The target was a C2 domain-containing protein from Asteraceae.

Target sequence: MAKRHSRDIELTIISAESLSLTGNRRVKKNPFVVIKIESNADEATEMDTGNGPNPTWNQKFFMNMPMNARFLTLEVRCRKFSGDHLIGSAWVPTSDFDGGYFPMNYLHLLSYRLRDRNGERNGIINISIKINNNGQRISQGVAVGVPLHLRY

Starting minibinder: MLSEEEIAEAMISAAKSLLGIEDFASVKFYRNPKTGDYVLYVEDKNGESYLLFTKPTDDELDSFKAVPATPEVLALFKKEPLEELFAEIKR

Predicted complex (target, then binder):
């Protein structure tokens, strides 16, 4: 049976800033990002090495997002012996990149405050999102295309 | 409560981080009283320009959005009832 419409998104996990990495004795701090969309298998970035509290990933994901999903979740984690430790998370509402004032096919550059398990601020995460599946590449006279080679 | 200067500083910092730009050739700061948005227009040294948006909650700025300032976007932006708060042009 054919499924109802979904969004094909091009998500880039760019960087995070000002992370408080809990450095206990002998614990490595190699942060990575887990991307969660309801009803999907999680995706994850590689671990960043050598950038400390300001990791850079610049990793692109092509993901399918159900039309009924209202947000996606980003979790910045580090790996410990006992499993993943959450550094901070953020919700990315679909309204930030789907609909609203600007054309949906534009590359949206978004920055979100990360919050830890206690709800306290712990840095920011920078991403970009573009919807490839809106079907609109409107020609001259109605709309313009997305500028190529945007930095992310 | 955040001052307009604090909001502008946060938006400039977010623009540097999100766009990877160290120096701007031009910066203009606006408020949209209709939507409650604060808007930052920035132009880099290569002539690339962007609009950044944030809407403060009571105490904090939790997110920023940037889009390229294409001619289409600027035409839509010019129709908004924007209040210019300050403008600086650097060369």
């Amino acid at each position: 049976m054919a499924k109802r419409h979904s969004r094909d998104i091009e998500l880039t996990i760019i960087s995070a800033e000002s992370l408080s990495l809990t450095g206990n004795r002998r614990v490595k701090k190699n942060p990575f990002v887990v991307i969660k969309i309801e009803s999907n298998a999680d995706e994850a970035t590689e671990m960043d090495t050598g950038n400390g509290p300001n990791p850079t990933w610049n990793q692109k994901f092509f993901m399918n997002m159900p039309m009924n999903a209202r947000f996606l979740t980003l979790e910045v984690r580090c790996r410990k012996f006992s499993g993943d430790h959450l550094i901070g998370s953020a919700w990315v509402p679909t309204s930030d990149f789907d609909g609203g004032y600007f054309p949906m096919n534009y590359l949206h550059l978004l920055s979100y405050r990360l919050r830890d398990r206690n709800g306290e601020r712990n840095g920011i995460i920078n991403i970009s999102i573009k919807i490839n599946n809106n079907g609109q590449r409107i020609s001259q006279g109605v709309a313009v295309g997305v500028p190529l080679h945007l930095r992310y | 409560m955040l001052s307009e200067e604090e909001i502008a500083e946060a938006m400039i910092s977010a623009a540097k981080s999100l766009l990877g730009i160290e120096d701007f050739a031009s910066v203009k700061f606006y408020r949209n009283p209709k939507t409650g948005d604060y808007v930052l227009y920035v132009e880099d040294k290569n002539g690339e320009s962007y609009l950044l948006f944030t809407k403060p909650t009571d105490d904090e700025l939790d997110s920023f959005k940037a889009v390229p300032a294409t001619p289409e976007v600027l035409a839509l932006f010019k129709k908004e009832p924007l209040e210019e708060l300050f403008a600086e042009i650097k060369r």

Every structure and binding outcome here came from prediction, and none was measured.

Step 1 was A14Q, which strengthened the predicted association relative to the starting design. In the binder's first helix, A14 had made no steady target contact. Q14 hydrogen-bonded to target E17, S111 and N126 and packed against S111 and I124, probably because its longer, amide-tipped side chain could reach this polar patch. The variant became the current lead.

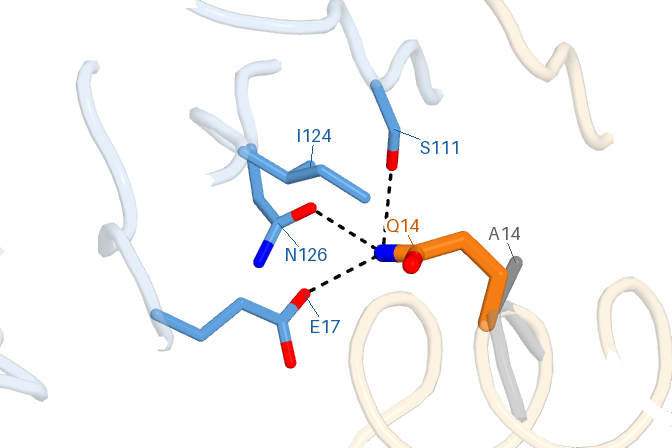
A14Q beside target E17, S111, I124 and N126, with the old side chain gray, the new one orange and target residues blue. Only one of the repeated predictions is pictured each time, with dashes for its possible hydrogen bonds; the text follows the consensus of the predictions, so the two can differ.

In step 2, the L18F variant showed much poorer predicted binding. Binder L18, in the same helix, had rested on target L109, L110 and N126. F18 kept these and added S111, but binder Q14 lost its bond to target E17 and its packing. The larger ring may have pushed Q14 out of place.

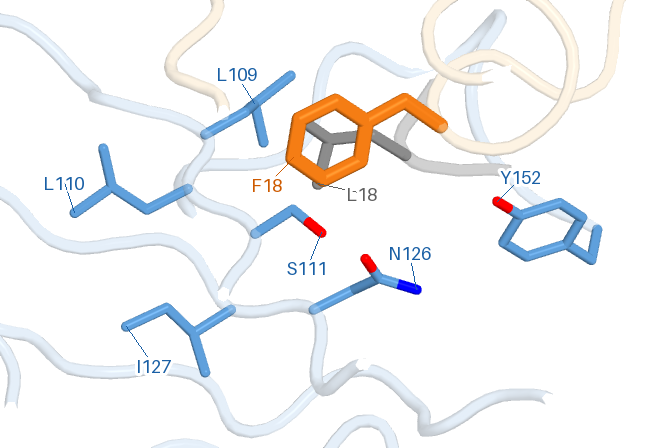
L18F with target L109, L110, S111 and N126.

Step 3 introduced Q14N, L61F and V67F, and the binder was predicted to bind far less readily. N14 kept the hydrogen bonds without the packing, loop residue F61 only grazed the target, and F67, in the fourth strand, traded target H108 for V146 and L150. The pose shifted, and binder E60 lost its salt bridge to target R115. No single edit could be blamed.

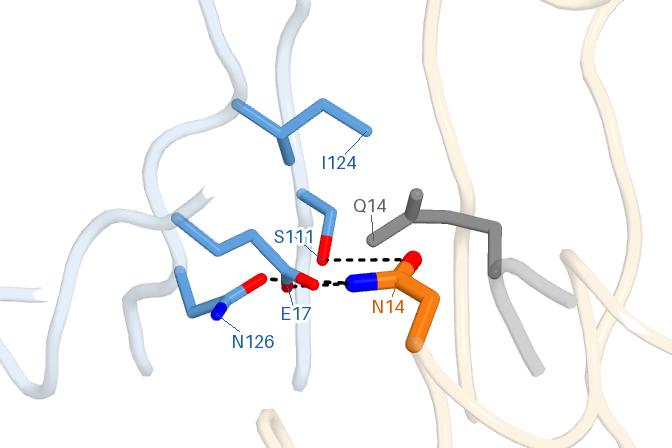
Q14N with target E17, S111, I124 and N126.

Upon A66I in step 4, the modelled complex formed much less readily. A66, in the binder's fourth strand, had paired backbone to backbone with target L109, whereas the variant could not be placed reliably. A bulky, branched side chain may not have fitted where the strands met.

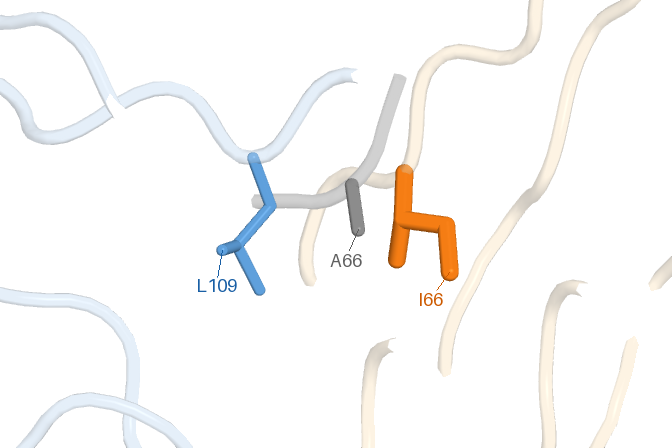
A66I beside target L109.

Step 5 assessed F53L, V67L and T70F together, and the variant was predicted to bind far less strongly than the current lead. Binder F53, in the third strand, and V67 had both leaned on target F102, while loop residue T70 brushed target Y106. No dependable binding arrangement emerged, so the edits' effects remained unresolved.

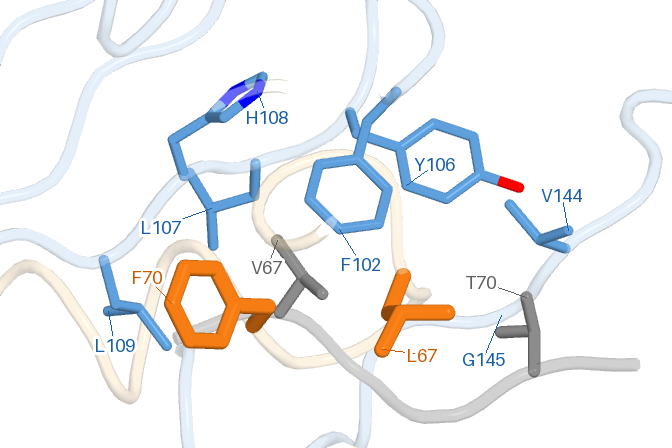
V67L and T70F laid onto the earlier design's pose, near target F102, Y106 and H108.

Relative to the current lead, E72W in step 6 weakened the predicted association. E72, in the binder's second helix, had hydrogen-bonded to target Y106. W72 instead packed against target F102, Y106 and V146, but the pose moved and binder F53, V73 and F77 lost contacts with the target's aromatic loop. The big ring apparently gained its contacts at their expense.

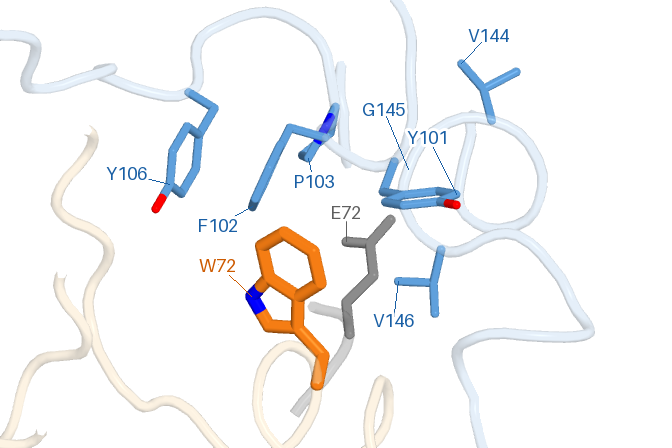
E72W with target Y101, F102, Y106 and V146.

In step 7, the Y50A, F53E and T70S variant showed much poorer predicted binding, with no trustworthy placement. Binder Y50 had made no steady target contact, and T70 very little. Putting a charge where F53 had met target F102 could have been costly, as could removing Y50 from the binder's own sheet, but neither was tested alone.

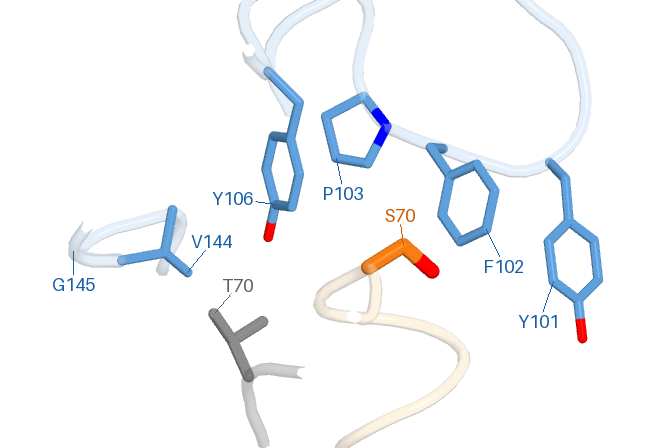
T70S laid onto the earlier design's pose, near target Y101, F102 and Y106.

With L19W in step 8, the binder was expected to bind far less readily. L19, in its first helix, had made only glancing contact with target L109, and the variant's position was uncertain. Tryptophan may have crowded the interface or the binder's own core.

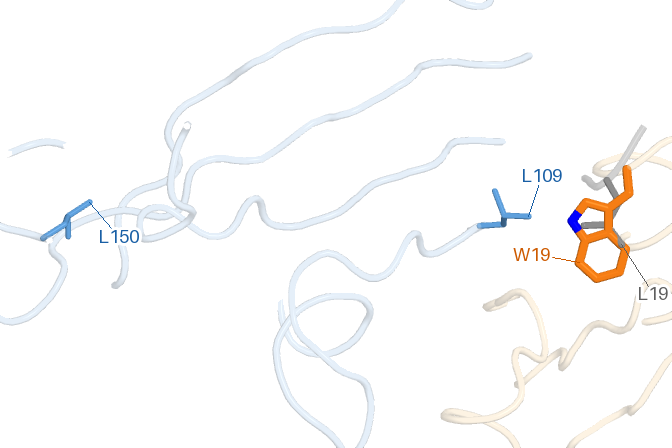
L19W near target L109 and L150.

Upon D44N, F64G and K65R in step 9, the modelled complex formed much less readily and had no reliable geometry. Binder D44 had lacked steady target contact. In the fourth strand, F64 had paired with and packed against target S111, while K65 bonded to the backbone of target D96 and lay against H108 and L110. Glycine might have loosened this strand, though its share of the loss was unknown.

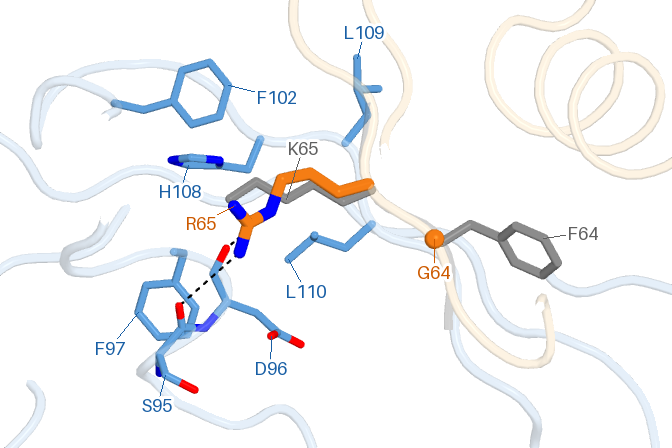
K65R and F64G near target D96, H108, L109 and L110.

Step 10 assessed Q14E, and the variant was predicted to bind far less strongly than the current lead. Of the partners of Q14, binder E14 kept only target S111, and its negative charge sat close to target E17. With the side chain's shape almost unchanged, repulsion and the loss of the amide's hydrogen-bond donor were the likely causes.

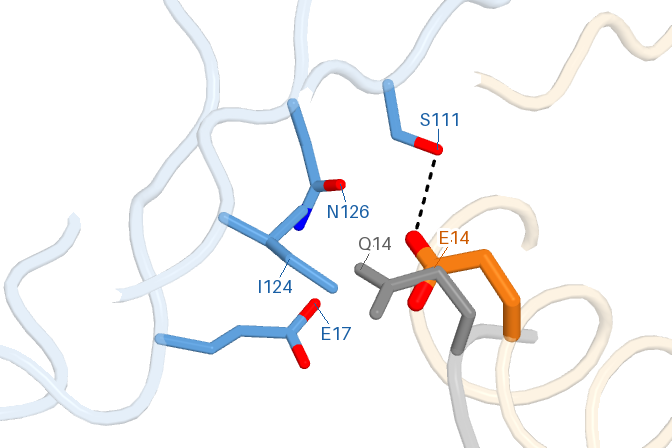
Q14E with target E17, S111, I124 and N126.

Relative to the current lead, S17H in step 11 greatly weakened the predicted association. Binder S17, in the first helix, had hydrogen-bonded to target E17. With histidine the binder could not be positioned with confidence, perhaps because the rigid ring fitted poorly there.

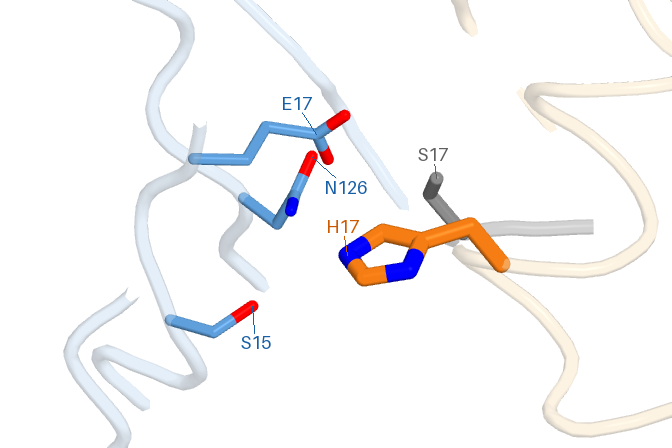
Binder S17H near target S15, E17 and N126.

In step 12, the T70D variant showed better predicted binding. Binder T70, in the loop before the second helix, had only skimmed target Y106, whereas D70 hydrogen-bonded to it. A carboxylate is a good acceptor for a tyrosine hydroxyl, which plausibly explained the gain. This variant, carrying A14Q and T70D, became the current lead.

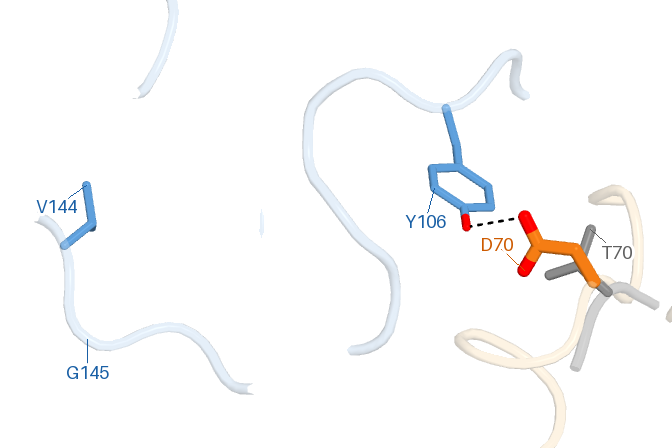
T70D with target Y106, V144 and G145.

With E72Y in step 13, the binder was predicted to bind far less readily. Binder E72 had by then only a faint contact with target P103, and Y72 made no steady one. Binder F53 lost its packing on target F102, as it had with E72W, and binder E60 lost its bridge to target R115. An aromatic ring here again seemed to unsettle contacts elsewhere.

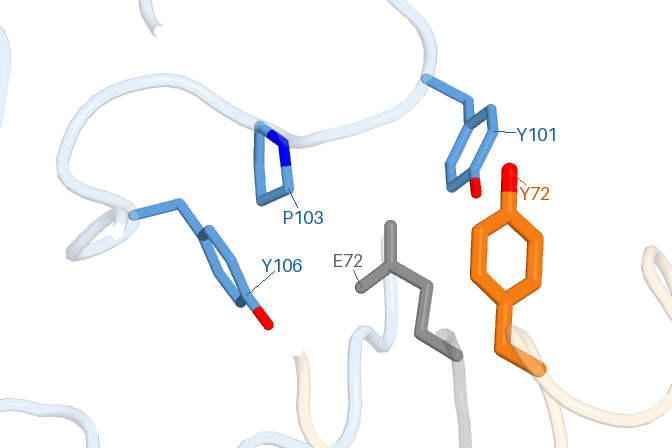
E72Y near target Y101, P103 and Y106.

Upon S17I, E60D and F77V in step 14, the modelled complex formed more readily. Binder I17 packed against target E17 where serine had hydrogen-bonded. In a binder loop, E60 had bridged to target R115 alone, while the shorter D60 reached R113, R115 and R121. In the second helix, V77 packed against target Y101, replacing a backbone hydrogen bond from F77. Binder V67 and P68 also gained contacts with target Y106. The credit could not be divided, and all three edits entered the current lead.

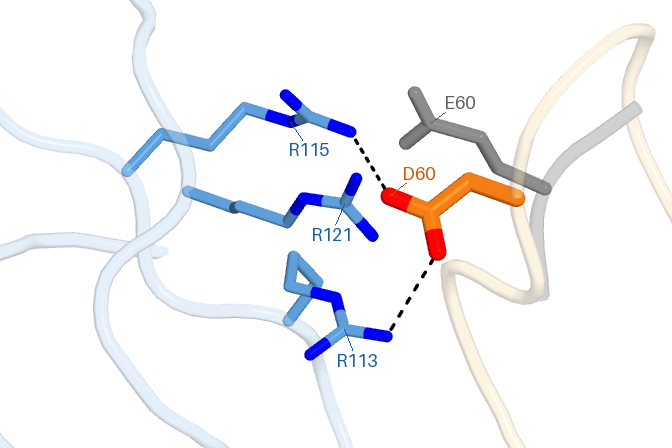
E60D with target R113, R115 and R121.

Step 15 assessed A66G, and the variant was predicted to bind far less strongly than the current lead. Binder G66 still paired with the backbone of target L109 but lost the packing that alanine had supplied. Binder L61 and D70 lost backbone bonds to target R113 and Y106, respectively. Taken with A66I, this suggested a need for a small side chain without glycine's flexibility.

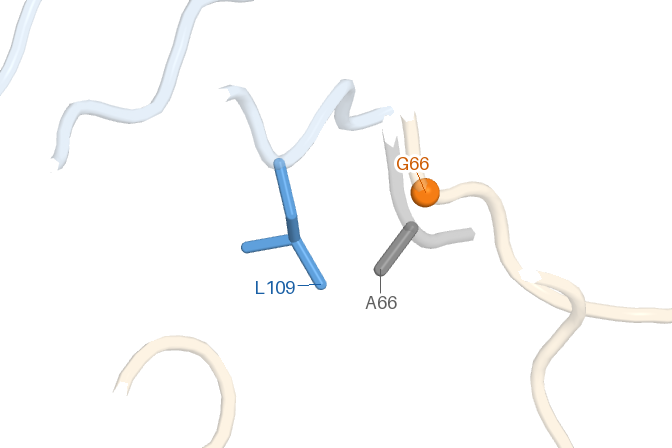
A66G beside target L109.

Relative to the current lead, K78N in step 16 weakened the predicted association. Neither residue at this position in the binder's second helix touched the target steadily. Binder A66, V67 and D70 each lost a contact, but the contacts did not reveal why this edit should cause that.

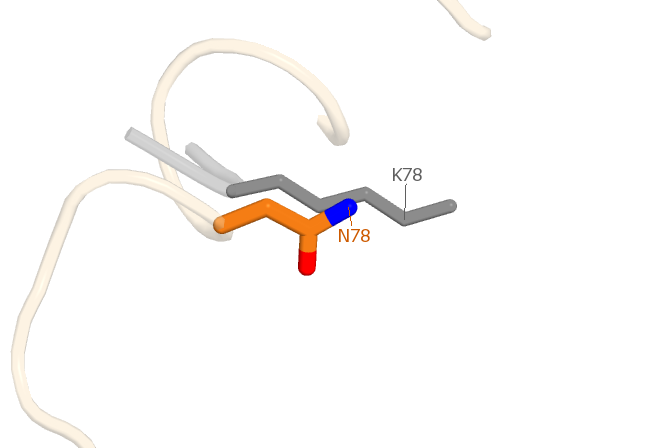
K78N, with no target residue close enough to be drawn.

The best design was the one from step 14, carrying A14Q, S17I, E60D, T70D and F77V. Its interface was modelled with confidence, and it was predicted to bind far better than the starting design.

Final minibinder: MLSEEEIAEAMISQAKILLGIEDFASVKFYRNPKTGDYVLYVEDKNGESYLLFTKPTDDDLDSFKAVPADPEVLALVKKEPLEELFAEIKR

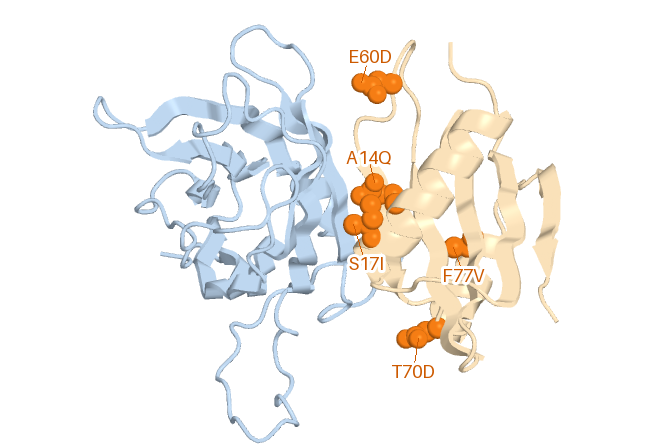
The whole final complex, with the target pale blue, the binder pale orange and side chains that differ from the start as orange spheres.

The predictions favored a binder whose D62, F64 and A66 paired backbone to backbone with target R113, S111 and L109, with alanine preferred to glycine or isoleucine at 66. In the binder's first helix, they favored glutamine's neutral amide at 14 for target E17, S111 and N126, and leucine at 18 for target L109 and L110. The best design met the target's arginines R113, R115 and R121 with acidic side chains at 60 and 62. It covered the target loop bearing Y101, F102 and Y106 with hydrophobic F53, V67, V73, L76 and V77, and added a hydrogen bond from D70. Its I17, D60 and V77 were supported only as a set.

The predictions disfavored a negative charge at binder position 14, asparagine at 78, and the rings tried at 17, 18, 19 and 72. Even where a larger side chain added contacts, predicted binding fell when established ones were lost.